The target was a HEAT repeat domain-containing protein from an unclassified Streptomyces.

Target sequence: MSVRPSDDLAAAFARLGGEEDGQVWSDLWDDLCHQESVYDDSFPALPYLAAIATGRSPGEPQEAVLMAGLIASAADDDRRTRYAEEIAVFAVAEQVEESYR

Starting binder sequence: MEELIRRLRRILRELPEVLDGDNVELQRRYLSRLASIHIIYAEAKRAGEVDEEQAEEVDELLRQAREVFEEARRRRRRRRRRRQ

Predicted structure:
């Protein structure tokens, strides 16, 4: 049973930007992507991760893009549709990757 | 899948140096590529387009990339304990 409503996610991500970001990210990885497993309640984190990845919210973008990629990789069709814009943020680099070499 | 594997090997080879640096935009680009690979690989697996040998290789490379990332986070956390 998971009880992580959006208020709890907002509070968890609000801890970022301070002096203990390393521990905050460790807690987030444990809660959202434990042992490469992604929970159904992890997907609402994607908007927060996208905001961090684009520099609109405090936090390390490198942590956000990798966590979001793992969460997105577990998505079924419904979640890919629901969070398509957020997932696209994390796939943009692949689309513009060099093909000349 | 062969092109994906080649990209993943290149990322894995370069990632330790990128993560040890201070160029956050470069780090984000490399980790975005890795994130995209996770997504593309998962889609290919669901479609039945990944054979067992390919899956074993990609899974191992992704595991190695994750370990490199976690080690870099641990080093960065130690340096950031206000001991500038």
């Amino acid at each position: 049973m998971s009880v992580r409503p959006s208020d709890d996610l907002a509070a968890a991500f609000a801890r970022l930007g301070g002096e203990e970001d390393g521990q905050v990210w460790s807690d987030l990885w444990d809660d959202l992507c434990h042992q490469e497993s992604v929970y159904d309640d992890s997907f609402p984190a994607l908007p927060y991760l996208a905001a961090i990845a684009t520099g609109r919210s405090p936090g390390e973008p490198q942590e956000a893009v990798l966590m979001a990629g793992l969460i997105a990789s577990a998505a079924d069709d419904d979640r890919r549709t629901r969070y398509a814009e957020e997932i696209a943020v994390f796939a943009v680099a692949e689309q513009v990757e060099e093909s000349y070499r | 899948m062969e092109e994906l594997i080649r990209r993943l090997r290149r990322i894995l080879r370069e990632l330790p140096e990128v993560l040890d640096g201070d160029n956050v935009e470069l780090q984000r680009r490399y980790l975005s590529r890795l994130a995209s690979i996770h997504i593309i690989y998962a889609e290919a697996k669901r479609a039945g387009e990944v054979d067992e040998e390919q899956a074993e290789e990609v899974d191992e490379l992704l595991r190695q990339a994750r370990e490199v990332f976690e080690e870099a986070r641990r080093r960065r956390r130690r340096r950031r304990r206000r001991r500038q």

All structures and binding changes here were computed rather than measured, and reflect how a structure prediction model rated each variant's interface.

The first design, R29K in the binder's second helix, left predicted binding essentially unchanged. The arginine had no consistent partner, and the lysine only grazed target E97, suggesting that this position contributed little. The starting sequence remained the baseline.

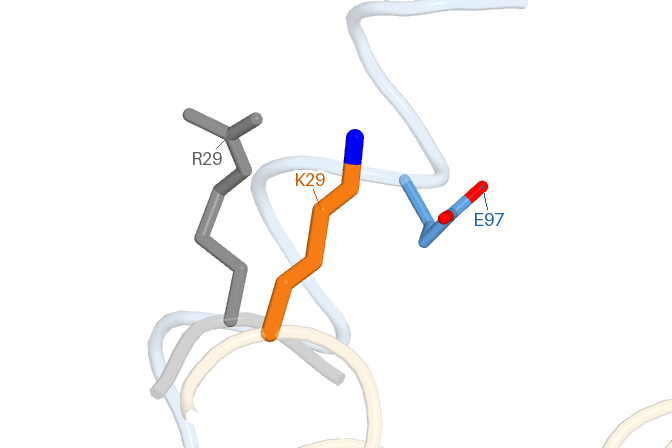
R29K beside target E97, with the old side chain gray, the new one orange and the target blue. The close-ups each come from a single predicted structure, whose polar contacts are dashed; a bond that most other predictions lack is treated as absent in the text.

Combining Q27Y, R33H and I40K was predicted to weaken binding sharply. Binder Q27 and R33 had only brushed target Q62 and E94, respectively, and I40 had no regular contact. The mutant could not be placed reliably on the target, so contacts could not explain the loss. It was discarded.

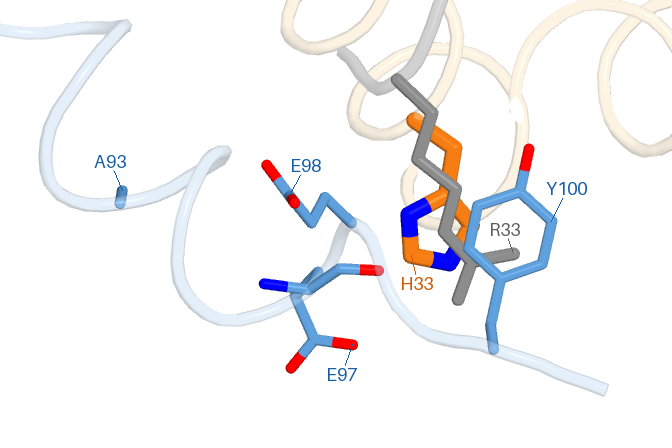
R33H with target A93, E97, E98 and Y100.

The design with R28L and S36A outperformed the baseline in silico. Binder R28 had hydrogen-bonded to the backbone of target A53 and rested on P61, whereas leucine lay against both P61 and Q62. Alanine at 36 gave up a hydrogen bond to the backbone of target F90. Elsewhere, binder Q27 gained a hydrogen bond to target Q62, and A35 met target V65. A closer fit of helix 2 may have outweighed the lost bonds. Both mutations were kept.

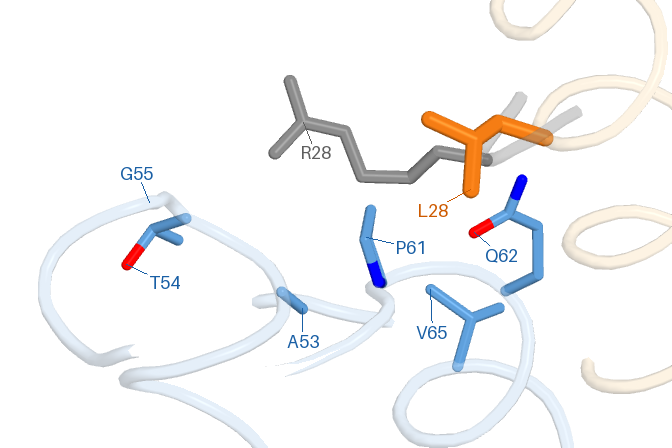
R28L among target A53, P61, Q62 and V65.

Adding R7L, A35L and R66W made little difference to predicted binding. Binder position 7 stayed disengaged, L35 reached target A72, I87 and F90 instead of V65, and W66 traded target W29 for E36, L70, S73 and A74. The binder also sat differently, so the larger side chains may have exchanged one fit for a comparable one. None was retained.

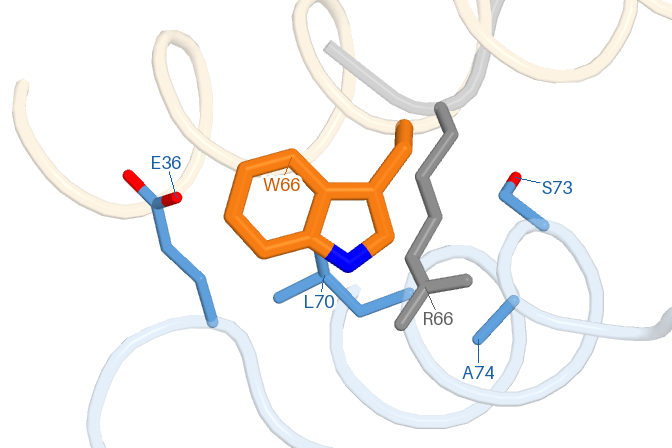
R66W with target E36, L70, S73 and A74, the old binder overlaid on the new pose.

On its own, E70M in helix 3 was predicted to strengthen binding. The glutamate had made no lasting contact, while methionine settled against target W29. A flexible, nonpolar side chain suits a tryptophan ring, which plausibly explained the gain, although other contacts shifted too, including a new salt bridge from binder R7 to target E94. This became the baseline.

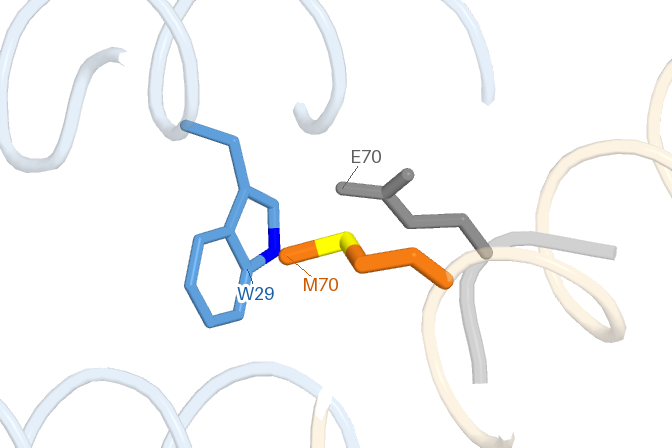
E70M beside target W29.

Together, I37R, M70I and R77G underperformed in silico. Isoleucine at 70 lost the contact with target W29, and glycine at 77 removed an arginine that had touched target G22 and hydrogen-bonded to Q23 and S26. Binder position 37 lost only a glancing contact. The helix 3 losses seemed the likelier cause, though the effects could not be separated. The baseline stood.

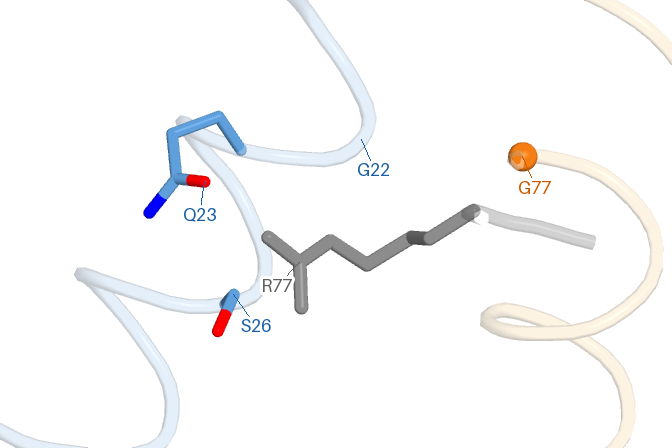
R77G with target G22, Q23 and S26.

A design carrying H38F, I40A and L62K was predicted to boost binding. Binder H38 had skimmed several residues, whereas phenylalanine pressed against target L70, a natural hydrophobic partner. Lysine at 62, where leucine had been idle, also lay on target L70 and hydrogen-bonded to S73. Alanine at 40 gave up contact with target E94. All three were carried forward, with their individual shares unresolved.

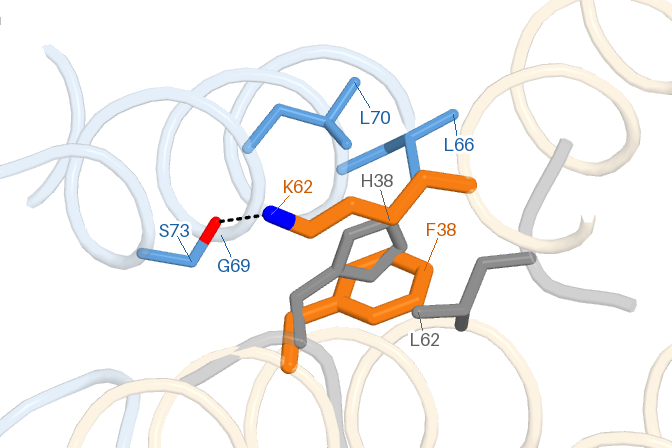
H38F and L62K with target L66, G69, L70 and S73.

With A35P and R66E, predicted binding stayed about level. Proline sat more snugly than alanine against target V65, G69 and F90. Glutamate at 66 lost target W29 and a hydrogen bond to the C33 backbone, meeting Q35 and L70 instead, and the salt bridge from binder E43 to target R80 disappeared. Gains and losses may have cancelled, and neither mutation was adopted.

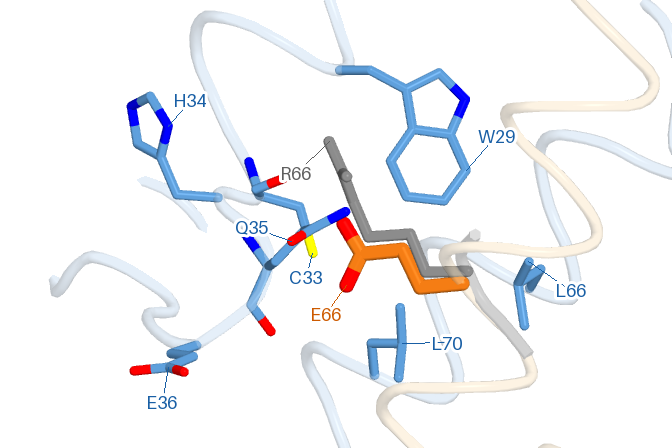
R66E with target W29, C33, Q35 and L70.

Next, A42G, E43D and R66Y outperformed the baseline in silico. Tyrosine at 66 kept target W29 while extending onto loop residues Q35 and E36, and hydrogen-bonded to the backbone of Q35 instead of C33. A ring with a polar tip plausibly suited this partly aromatic, partly polar patch. Binder G42 eased off target S73, D43 preserved the salt bridge to target R80, and R46 gained contacts with target A75 and D76. The three entered the baseline together, so none earned sole credit.

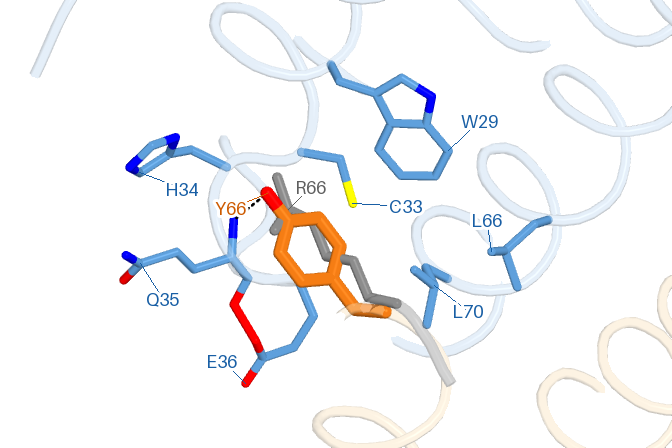
R66Y with target W29, C33, Q35 and E36.

The combination of A35N, I39L and R73V was predicted to diminish binding greatly. Binder I39 had nestled among target A72, I87, F90 and A91, but leucine held only the first two. Valine at 73 lost a salt bridge to target E63 and hydrogen bonds to S26 and the G22 backbone. New hydrogen bonds from binder N35 to the target backbone at V65 and F90 apparently could not compensate, and the design was dropped.

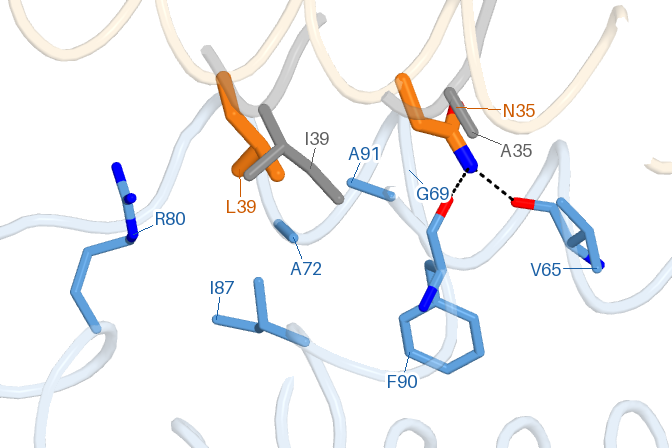
I39L and A35N with target V65, A72, I87, F90 and A91.

The reversion K62L underperformed in silico. Leucine reproduced neither lysine's contact with target L70 nor its hydrogen bond to S73. This isolated a contribution from binder K62, probably because lysine offers both a long nonpolar stem and a polar end. Lysine stayed.

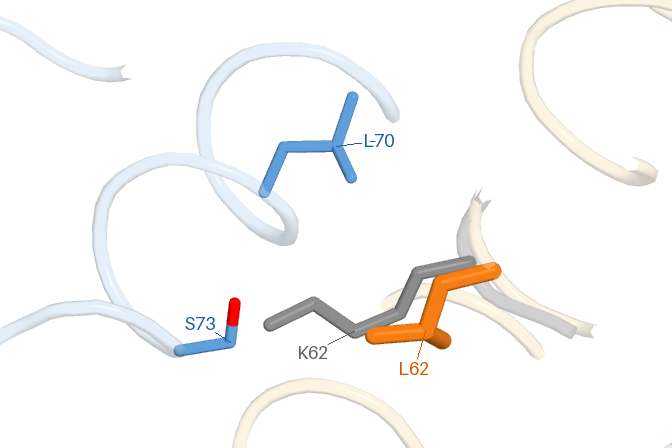
K62L with target L70 and S73.

The single mutation F38K was predicted to weaken binding severely. Phenylalanine had covered target G69 and L70, whereas lysine contacted A72 and hydrogen-bonded to its backbone, with the binder repositioned. Glycine leaves room on a helix surface for a flat ring, and a charged group was probably a poor substitute there. The baseline kept F38.

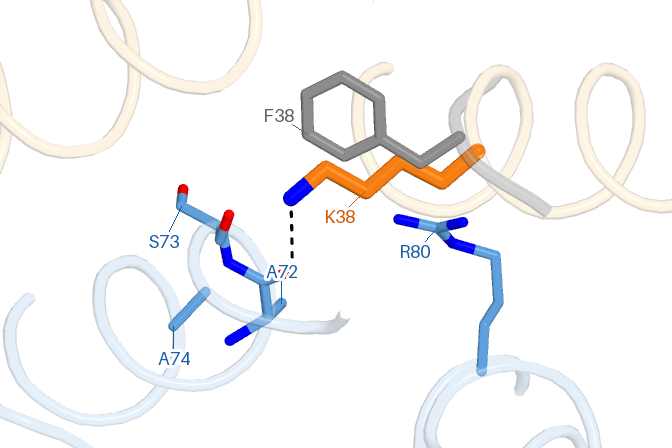
F38K with target A72, S73, A74 and R80, the old binder overlaid on the new pose.

Pairing F69V with R77A diminished predicted binding. Binder F69 had spanned target W29, Q62, E63 and L66, while the smaller valine reached only L66. Alanine at 77 lost the hydrogen bond to target S26. Either shortening could have loosened helix 3's hold, and neither was kept.

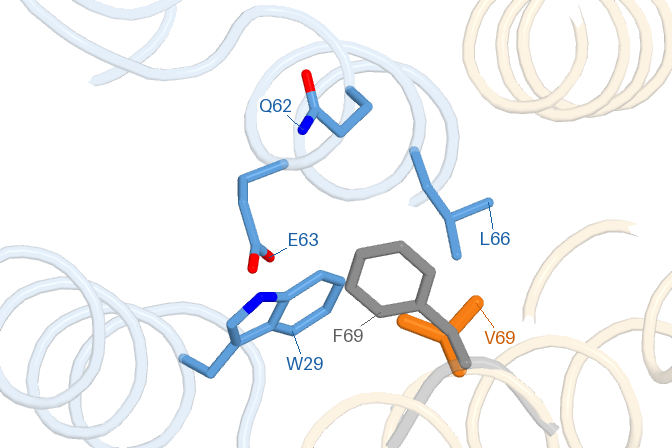
F69V with target W29, Q62, E63 and L66.

The design with R10I and I39A underperformed the baseline in silico and was set aside. Binder position 10 engaged the target in neither form. Alanine at 39 only grazed the hydrophobic patch around target A72 and I87 that isoleucine had occupied, making lost packing the likelier explanation.

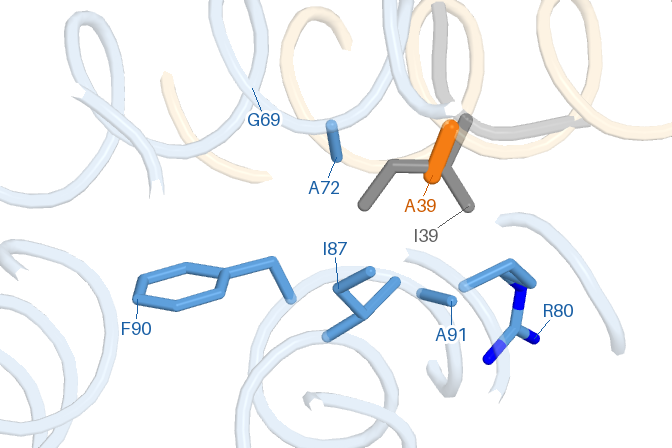
I39A with target A72, I87, F90 and A91.

Introducing L28D and L31F was predicted to weaken binding. Aspartate at 28 hydrogen-bonded to target Q62, but gave up leucine's packing and brought a negative charge near target E60. Phenylalanine at 31 kept target Q62 and added L66. Repulsion and lost packing may have outweighed that addition, and the baseline was unchanged.

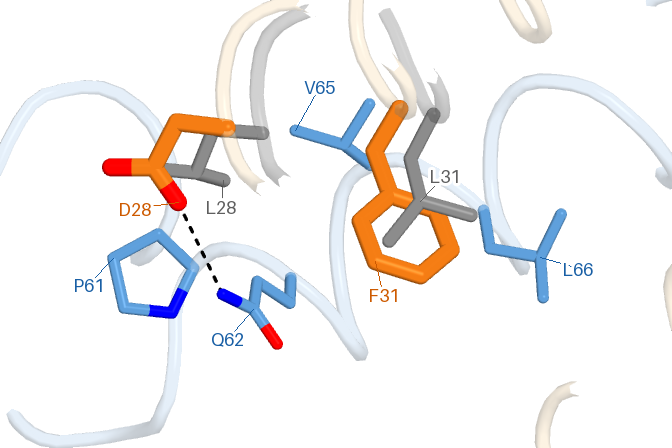
L31F and L28D with target P61, Q62, V65 and L66.

In silico, L31Q with G42H underperformed and was not adopted. Binder Q31 added a hydrogen bond to the backbone of target Q62, and H42 bonded to the backbone of target S73 and A75, where glycine had made little contact. However, binder Q27, A35 and F38 lost their respective contacts with target Q62, V65 and G69. The new bonds may have come at the expense of how helix 2 was seated.

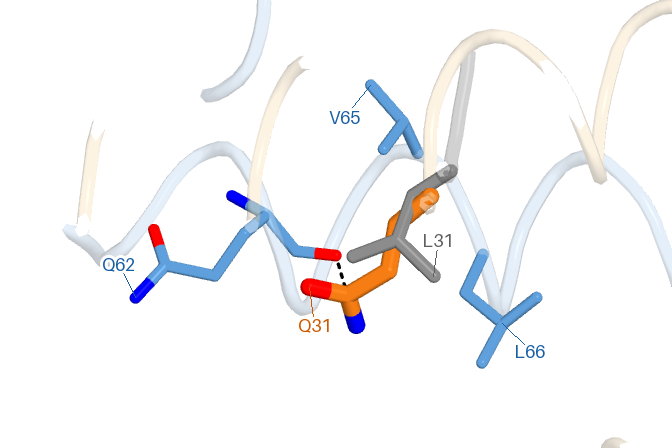
L31Q with target Q62, V65 and L66.

The best design overall carried R28L, S36A, H38F, I40A, A42G, E43D, L62K, R66Y and E70M. It far outperformed the starting binder in silico, and its interface was predicted with confidence.

Final binder sequence: MEELIRRLRRILRELPEVLDGDNVELQLRYLSRLAAIFIAYGDAKRAGEVDEEQAEEVDELKRQAYEVFMEARRRRRRRRRRRQ

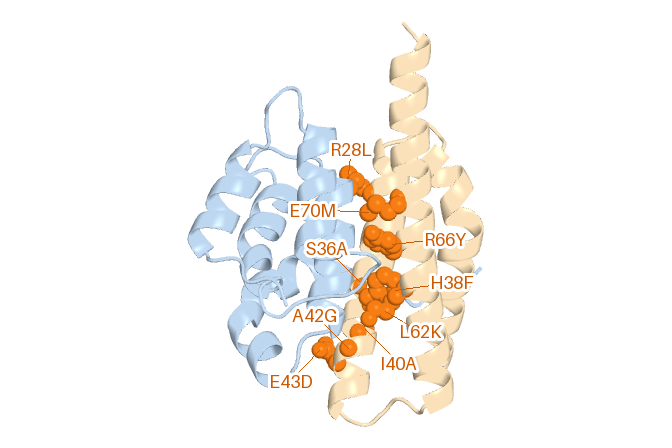
The final complex, with the target pale blue, the binder pale orange and side chains that differ from the start as orange spheres.

Against this target, the predictions favored an interface carried by binder helices 2 and 3. On helix 2, they favored nonpolar side chains: leucine at 28 against target P61, phenylalanine at 38 over target G69 and L70, and isoleucine at 39 among target A72, I87, F90 and A91. On helix 3, they favored Y66, F69 and M70 gathered around target W29, with lysine at 62 reaching target L70 and S73. Polar contacts flanked this core, from binder D43 to target R80, R46 to target D77, R73 to target E63 and R77 to target S26. The evidence was most direct for binder F38, K62 and M70, whose positions were each mutated alone.

The predictions disfavored lysine at binder position 38 and, judging from combined mutations, an acid at 28 or smaller side chains at 39, 69, 73 and 77. Extra hydrogen bonds did not improve predicted binding in designs that also lost packing at 38 or 39.